The target is 1-acyl-sn-glycerol-3-phosphate acyltransferase from Luteolibacter yonseiensis.

Target sequence: MRWIYWLGWMSFGAAFRTLFGMRVTGEENLISEGPVLVASNHQSFLDPPLIGNLYKTEMTYLARKTLFTGMGAWLYPRWNAIPVDQDRPDMGSLKTIIRKLKEGERVLVFPEGERTLDGNIGKAAPGIGLVAVKSGAVIQPVRISGAREALPRGSGKIRFARITVAVGKPIRLTEEDTRGDAKENYDRIAKRIMAAIEEL

Starting nanobody, numbered sequentially along the chain: QVQLQESGGGLVQSGGSLRLSCAASRNISELFEIGWYRQAPGNQRELVASIFKDGGTKYVDSVKGRFTISRDIAENTVYLQMNSLNPEDTAVYYCKGELLGYDSDEDYWGKGTQVTVSS

In silico complex, binder last:
Amino acid sequence: MRWIYWLGWMSFGAAFRTLFGMRVTGEENLISEGPVLVASNHQSFLDPPLIGNLYKTEMTYLARKTLFTGMGAWLYPRWNAIPVDQDRPDMGSLKTIIRKLKEGERVLVFPEGERTLDGNIGKAAPGIGLVAVKSGAVIQPVRISGAREALPRGSGKIRFARITVAVGKPIRLTEEDTRGDAKENYDRIAKRIMAAIEEL
Amino acid sequence: QVQLQESGGGLVQSGGSLRLSCAASRNISELFEIGWYRQAPGNQRELVASIFKDGGTKYVDSVKGRFTISRDIAENTVYLQMNSLNPEDTAVYYCKGELLGYDSDEDYWGKGTQVTVSS
Repeated sequence: MRWIYWLGWMSFGAAFRTLFGMRVTGEENLISEGPVLVASNHQSFLDPPLIGNLYKTEMTYLARKTLFTGMGAWLYPRWNAIPVDQDRPDMGSLKTIIRKLKEGERVLVFPEGERTLDGNIGKAAPGIGLVAVKSGAVIQPVRISGAREALPRGSGKIRFARITVAVGKPIRLTEEDTRGDAKENYDRIAKRIMAAIEEL
Repeated sequence: QVQLQESGGGLVQSGGSLRLSCAASRNISELFEIGWYRQAPGNQRELVASIFKDGGTKYVDSVKGRFTISRDIAENTVYLQMNSLNPEDTAVYYCKGELLGYDSDEDYWGKGTQVTVSS
């Protein structure tokens, strides 16, 4: 783990446990090695470091390309964030994720595509099914509760709130899951992933 | 459609070298990934080496330092230089190309070329 990533990991980890009472359930389900597609609901700007803190090795994050300016150009690559081009088709981001998973990395994805306004689980973007099938990676569903209250969307203020992170059972696709029409399989698998998150 | 044709396989003694070629019918720079898989008798097909659209490469651990994947975009050809071969490298080597898209997601396989390494 790179030292600047480690500093961020320690700092956020200490803050989450001291200020937000971070509680993790399902830790026995964590996949510690190999390529893992980590799929989580999205409530807050805090979500990436919350989920990254579950693992003792680096997580790969996708971040808006516009954040990689000034100090961000130095910082975010060192936090293992990869810029994505908002002006490119969604396919560009999906290819980046698939590439990283094929390289053996752990990649965080929010299947909803954006934070929901009411904190409920949104609809899955169809592309997570494509990523799951083409990468062959084990899928780790994760659900975050309380993070929206700690740092509400659009707010720059941090509030004291209890945060819970639930780790679901791994999903491993089988040969049966990939038989037949590819587009129908991608949709079905995306819905399966969202359902697994919802049940947490 | 992408058609892939392997060549360069054969019989070689342990410690020897071979160079495999994979000629593609279309511009290989458009593929998300192109590379080499191998299948020994009784085993499943496994990745050996691949090259991504941006030129990045990936190798299975057992061939690192011995095998080198490269490409010639002008010739639409991908090469696998295999050095320090041993009998465990004996297999049918397949070229695979991958286009990646929602409506155009296709995998293309060559027919394979036999590589045999004698002790």

All structures and outcomes here are computed predictions, with no laboratory measurement behind them.

## Candidate 1: position 32

The starting nanobody is the template, the best design so far. Its phenylalanine 32, in CDR1, rests against target Lys95, Ile98 and Arg99. If you change it to glutamate, predicted binding stays about the same, and the template is retained. Glu32 touches only Lys95, forming a salt bridge, while binder Leu100 loses its backbone hydrogen bond to that lysine. The charge pair may offset the lost contacts.

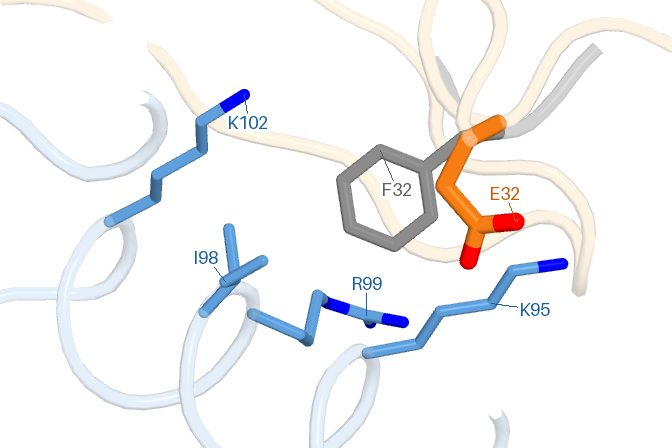
Phenylalanine 32 (gray) to glutamate (orange), with target Lys95, Ile98, Arg99 and Lys102 (blue). Throughout, dashed lines are the polar contacts of just the one model drawn; the text goes by what most predictions agree on, which may be fewer bonds.

## Candidate 2: position 101

Glycine 101, in CDR3, only grazes target Met91. With a change to tyrosine, the interaction is predicted to be disfavoured. No reliable pose emerges, so the cause is uncertain, but the loop may lack room for a ring here.

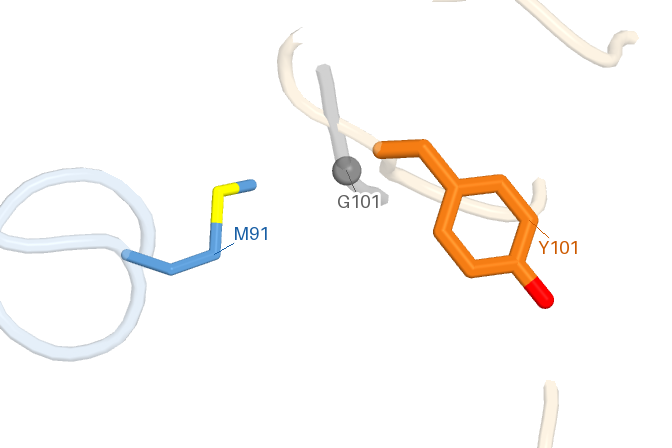
Glycine 101 to tyrosine, with target Met91.

## Candidate 3: position 32

Phenylalanine 32, lying across target Lys95, Ile98 and Arg99, becomes leucine. As a result, predicted affinity falls, and the binder cannot be placed with confidence. Leucine is hydrophobic too, but may cover less of this helix face, with no charge to compensate.

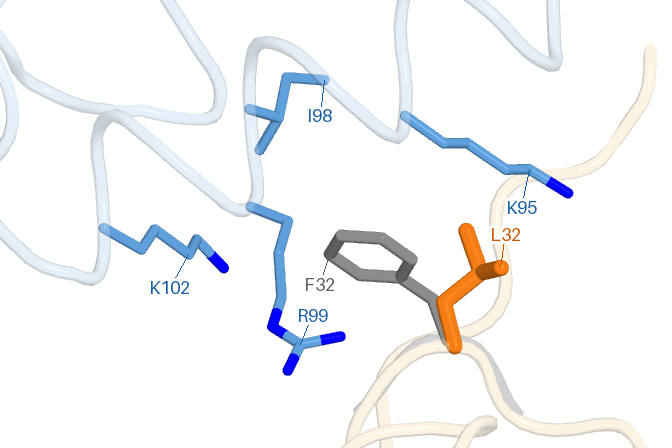
Phenylalanine 32 to leucine, laid onto the template's pose, with target Lys95, Ile98 and Arg99.

## Candidate 4: position 33

Glutamate 33, in CDR1, forms a salt bridge with target Lys102. For predicted binding, changing it to arginine is detrimental. The new arrangement is uncertain, but reversing the charge probably turns attraction to the lysine into repulsion.

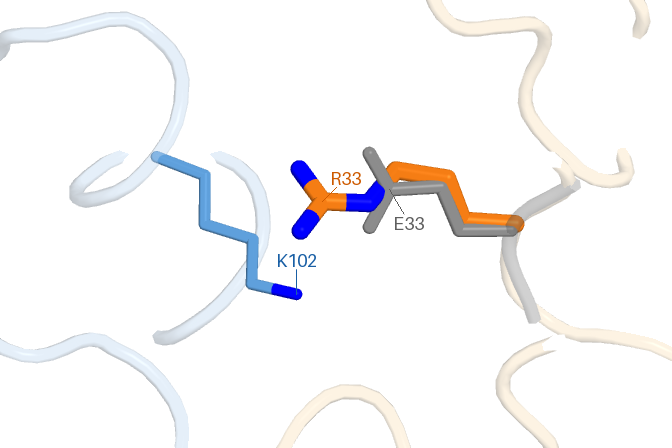
Glutamate 33 to arginine, laid onto the template's pose, with target Lys102.

## Candidate 5: position 107

Aspartate 107, in CDR3, pairs with target Lys134. Carrying glycine instead, the nanobody is expected to bind worse than the template. Its position on the target is unresolved. Glycine removes the salt bridge and could also loosen the loop.

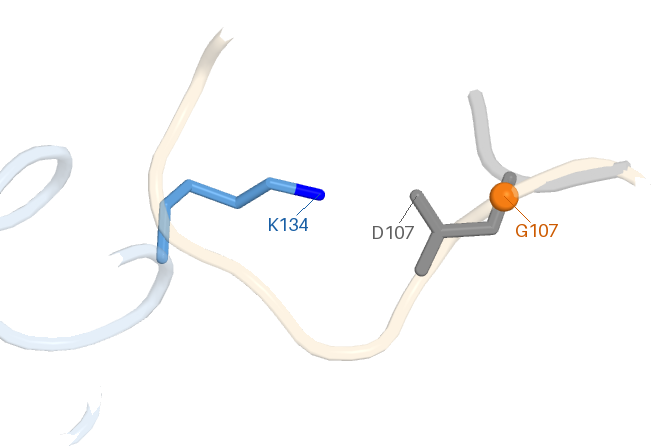
Aspartate 107 to glycine, laid onto the template's pose, with target Lys134.

## Candidate 6: position 107

If you change the same partner of target Lys134, aspartate 107, to serine, predicted binding goes down, again without a dependable pose. Serine is polar and less flexible than glycine, so the two results together point to the missing negative charge.

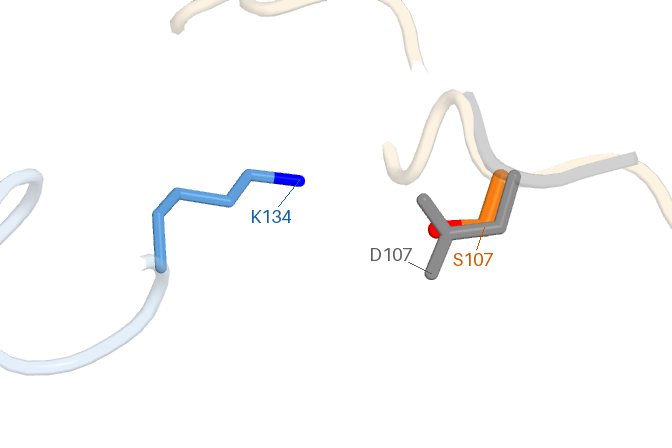
Aspartate 107 to serine, with target Lys134.

## Candidate 7: position 58

Lysine 58, in the CDR2 region, lies against target Lys102 and hydrogen bonds to its backbone. With a change to glutamate, the modelled interaction is disfavoured, and no clear pose forms. An acid might seem suited to a lysine neighbour, but glutamate cannot donate that hydrogen bond and may be repelled by nearby target Glu103.

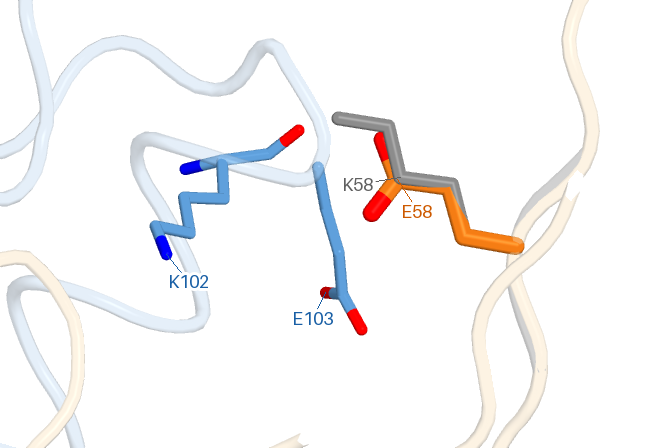
Lysine 58 to glutamate, laid onto the template's pose, with target Lys102 and Glu103.

## Candidate 8: position 32

Phenylalanine 32 now becomes valine, altering the contact with target Lys95, Ile98 and Arg99. As a result, computed affinity drops. The geometry is uncertain, but short, branched valine probably cannot span these residues as the ring does.

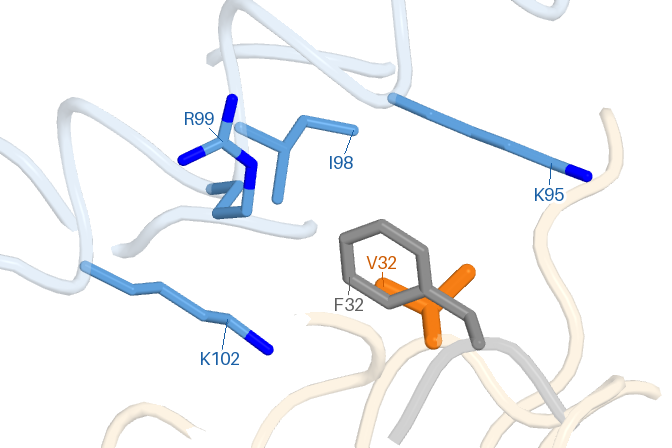
Phenylalanine 32 to valine, with target Lys95, Ile98 and Arg99.

## Candidate 9: position 52

Phenylalanine 52, in CDR2, leans on target Arg99. For predicted binding, changing it to glutamine is detrimental, and no trustworthy pose results. An aromatic face can lie along arginine's carbon chain or its charged group, support that a flexible amide may not supply.

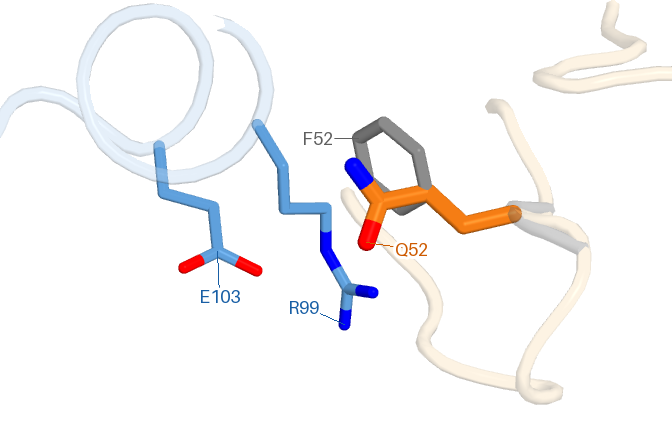
Phenylalanine 52 to glutamine, laid onto the template's pose, with target Arg99 and Glu103.

## Candidate 10: position 101

Glycine 101, in light contact with target Met91, becomes serine. Carrying this change, the nanobody is predicted to bind better, and it becomes the template.

Ser101 itself only brushes target Met91, Leu130 and Tyr186, but binder Tyr102 now settles against target Leu130, Lys183 and Tyr186. In exchange, binder Leu100 loses its Met91 contact and its hydrogen bond to Lys95, and binder Asp105 lies less closely on target Lys134. The benefit seems indirect: a small side chain may reshape the loop where tyrosine is too bulky.

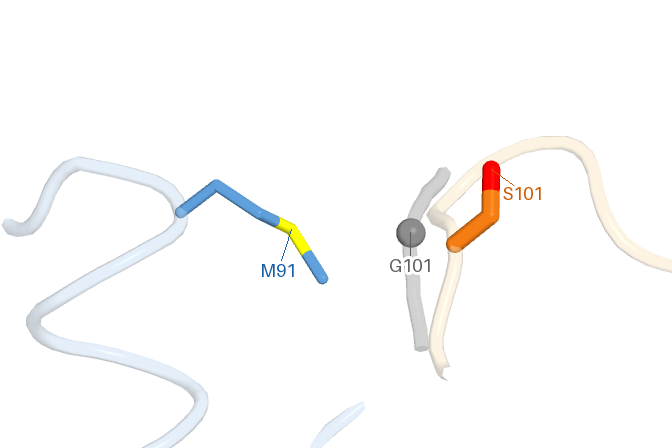
Glycine 101 to serine, with target Met91.

## Candidate 11: position 53

Lysine 53, in CDR2, has no consistent contact with the target. If you change it to aspartate, predicted binding goes up, and the change joins Ser101 in the template. Asp53 forms salt bridges with target Lys95 and Arg99. Binder Asp54, Glu98 and Leu100 also gain close contact with target Arg99, Lys134 and Met91, respectively. The likely reason is that a positive charge near a basic helix has given way to a complementary one.

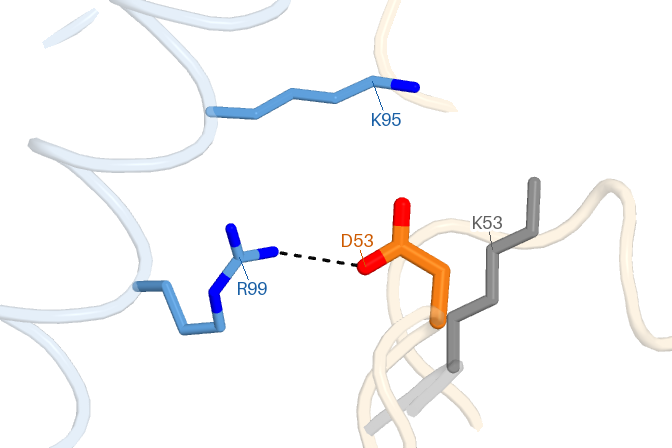
Lysine 53 to aspartate, with target Lys95 and Arg99.

## Candidate 12: position 32

In this template, phenylalanine 32 still covers target Lys95, Ile98 and Arg99. With a change to threonine, the interaction is predicted to be strongly disfavoured, and the pose is unreliable. Like leucine and valine, threonine offers neither a broad ring nor glutamate's charge, which may explain all three losses.

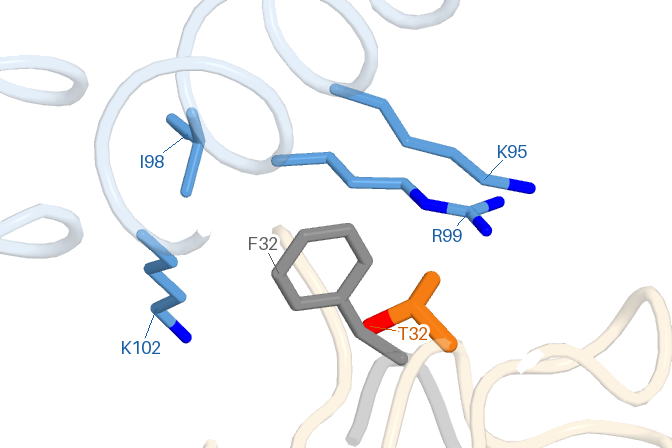
Phenylalanine 32 to threonine, with target Lys95, Ile98 and Arg99.

## Candidate 13: position 102

The binder's tyrosine 102, in CDR3, rests on target Pro126 in the current model. As a result of changing it to leucine, predicted affinity is gained, and this candidate becomes the template.

Leu102 nestles against target Met91 and Leu130, and binder Asp103 gains a salt bridge with target Lys183. Binder Glu98 and Leu100 give up their recently gained packing on Lys134 and Met91. Leucine plausibly fits this nonpolar patch better, and the new charge pair may contribute.

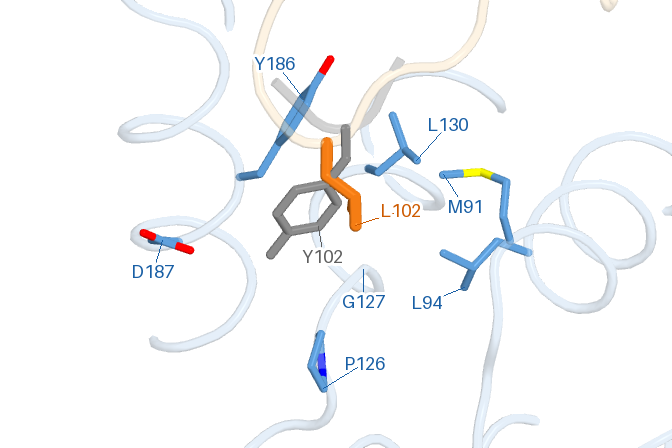
Tyrosine 102 to leucine, with target Met91, Leu94, Pro126, Leu130 and Tyr186.

## Candidate 14: position 100

Leucine 100, in CDR3, sits against target Lys95, Ile98 and Lys134. For predicted binding, changing it to glutamine is highly detrimental. No firm pose is found. Although the lysines end in charges, their carbon chains and Ile98 probably form a greasy surface that suits an amide poorly.

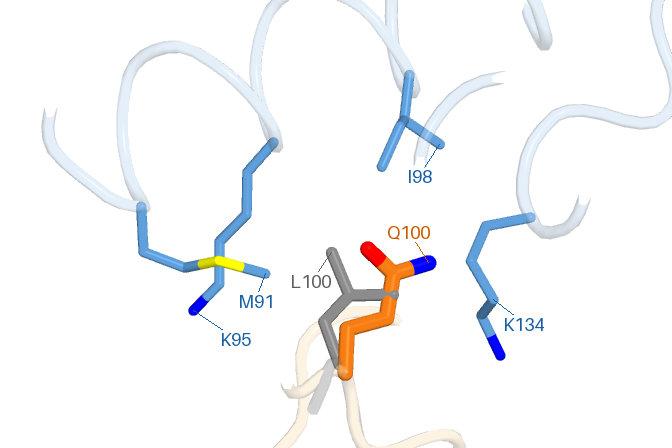
Leucine 100 to glutamine, with target Met91, Lys95, Ile98 and Lys134.

## Candidate 15: position 100

Leucine 100, between those same target residues, becomes asparagine. Carrying this change, the nanobody is expected to bind far worse than the template, and its placement is again uncertain. Asparagine roughly resembles leucine in shape, which suggests that hydrophobic character is what matters here.

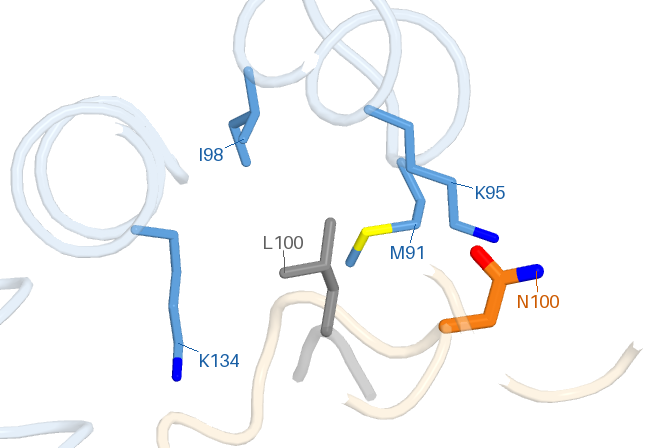
Leucine 100 to asparagine, laid onto the template's pose, with target Lys95, Ile98 and Lys134.

## Candidate 16: position 52

Phenylalanine 52 now contacts both Arg99 and Lys102 of the target. If you change it to threonine, predicted binding goes down. Thr52 keeps no lasting contact, and binder Lys58 no longer packs against target Lys102. Together with the glutamine result, this suggests that the ring supplies contact surface and may also support its neighbour.

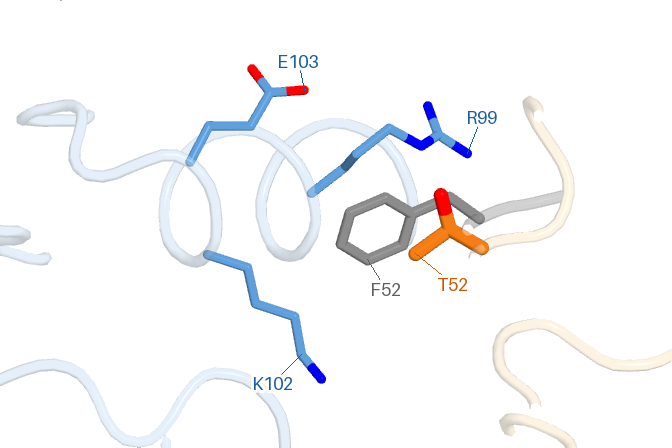
Phenylalanine 52 to threonine, with target Arg99, Lys102 and Glu103.

## Candidate 17: position 58

Lysine 58, which touches target Lys102 and hydrogen bonds to its backbone, becomes arginine. With this change, the modelled interaction is favoured, and the candidate replaces the template.

Arg58 stays against Lys102 but loses the hydrogen bond and brings two positive charges close together, while binder Phe52 gains contact with target Glu103. These contacts do not fully explain the gain. Since glutamate fares worse and arginine better, a long, basic side chain may matter more than the hydrogen bond.

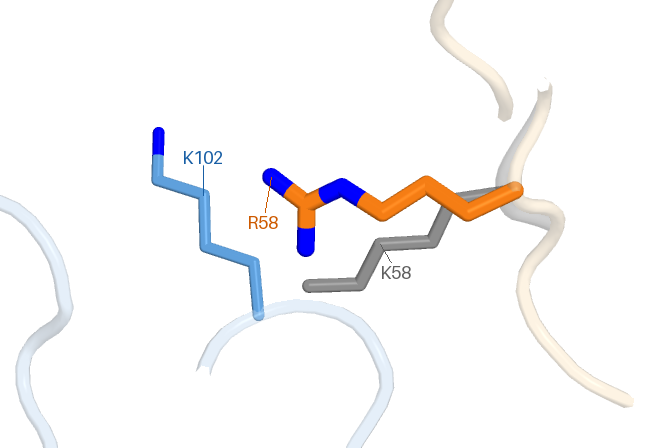
Lysine 58 to arginine, with target Lys102.

## The resulting design

The best design carries four changes: glycine 101 to serine, lysine 53 to aspartate, tyrosine 102 to leucine and lysine 58 to arginine. It is predicted to bind far better than the starting nanobody, with moderate confidence in the modelled interface.

Final sequence: QVQLQESGGGLVQSGGSLRLSCAASRNISELFEIGWYRQAPGNQRELVASIFDDGGTRYVDSVKGRFTISRDIAENTVYLQMNSLNPEDTAVYYCKGELLSLDSDEDYWGKGTQVTVSS

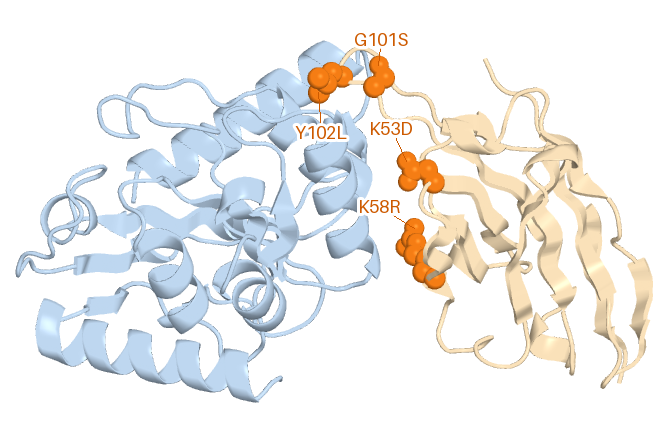
The final complex, with the target pale blue, the binder pale orange and the changed side chains as orange spheres.

## What the target wants

On this helical, lysine-rich site, the predictions favour acidic partners. Binder Glu33 pairs with target Lys102, Asp53 with Lys95 and Arg99, and Asp107 with Lys134. Binder Asp54, Glu98, Asp103 and Asp105 add further salt bridges, though these positions remain untested.

They also favour nonpolar contacts among the charges: binder Phe32 and Phe52 along the target helix bearing Lys95 to Lys102, Leu100 against target Ile98, and Leu102 against target Met91 and Leu130. Binder position 101 does best with a small serine, and position 58 with arginine, despite the target lysine beside it.

The changes to avoid, by these predictions, are amides at binder position 100, a bulky ring at 101, a positive charge at 33, loss of the acid at 107, and smaller uncharged residues at 32 or 52. Acids are not a universal remedy: glutamate only breaks even at 32 and is disfavoured at 58.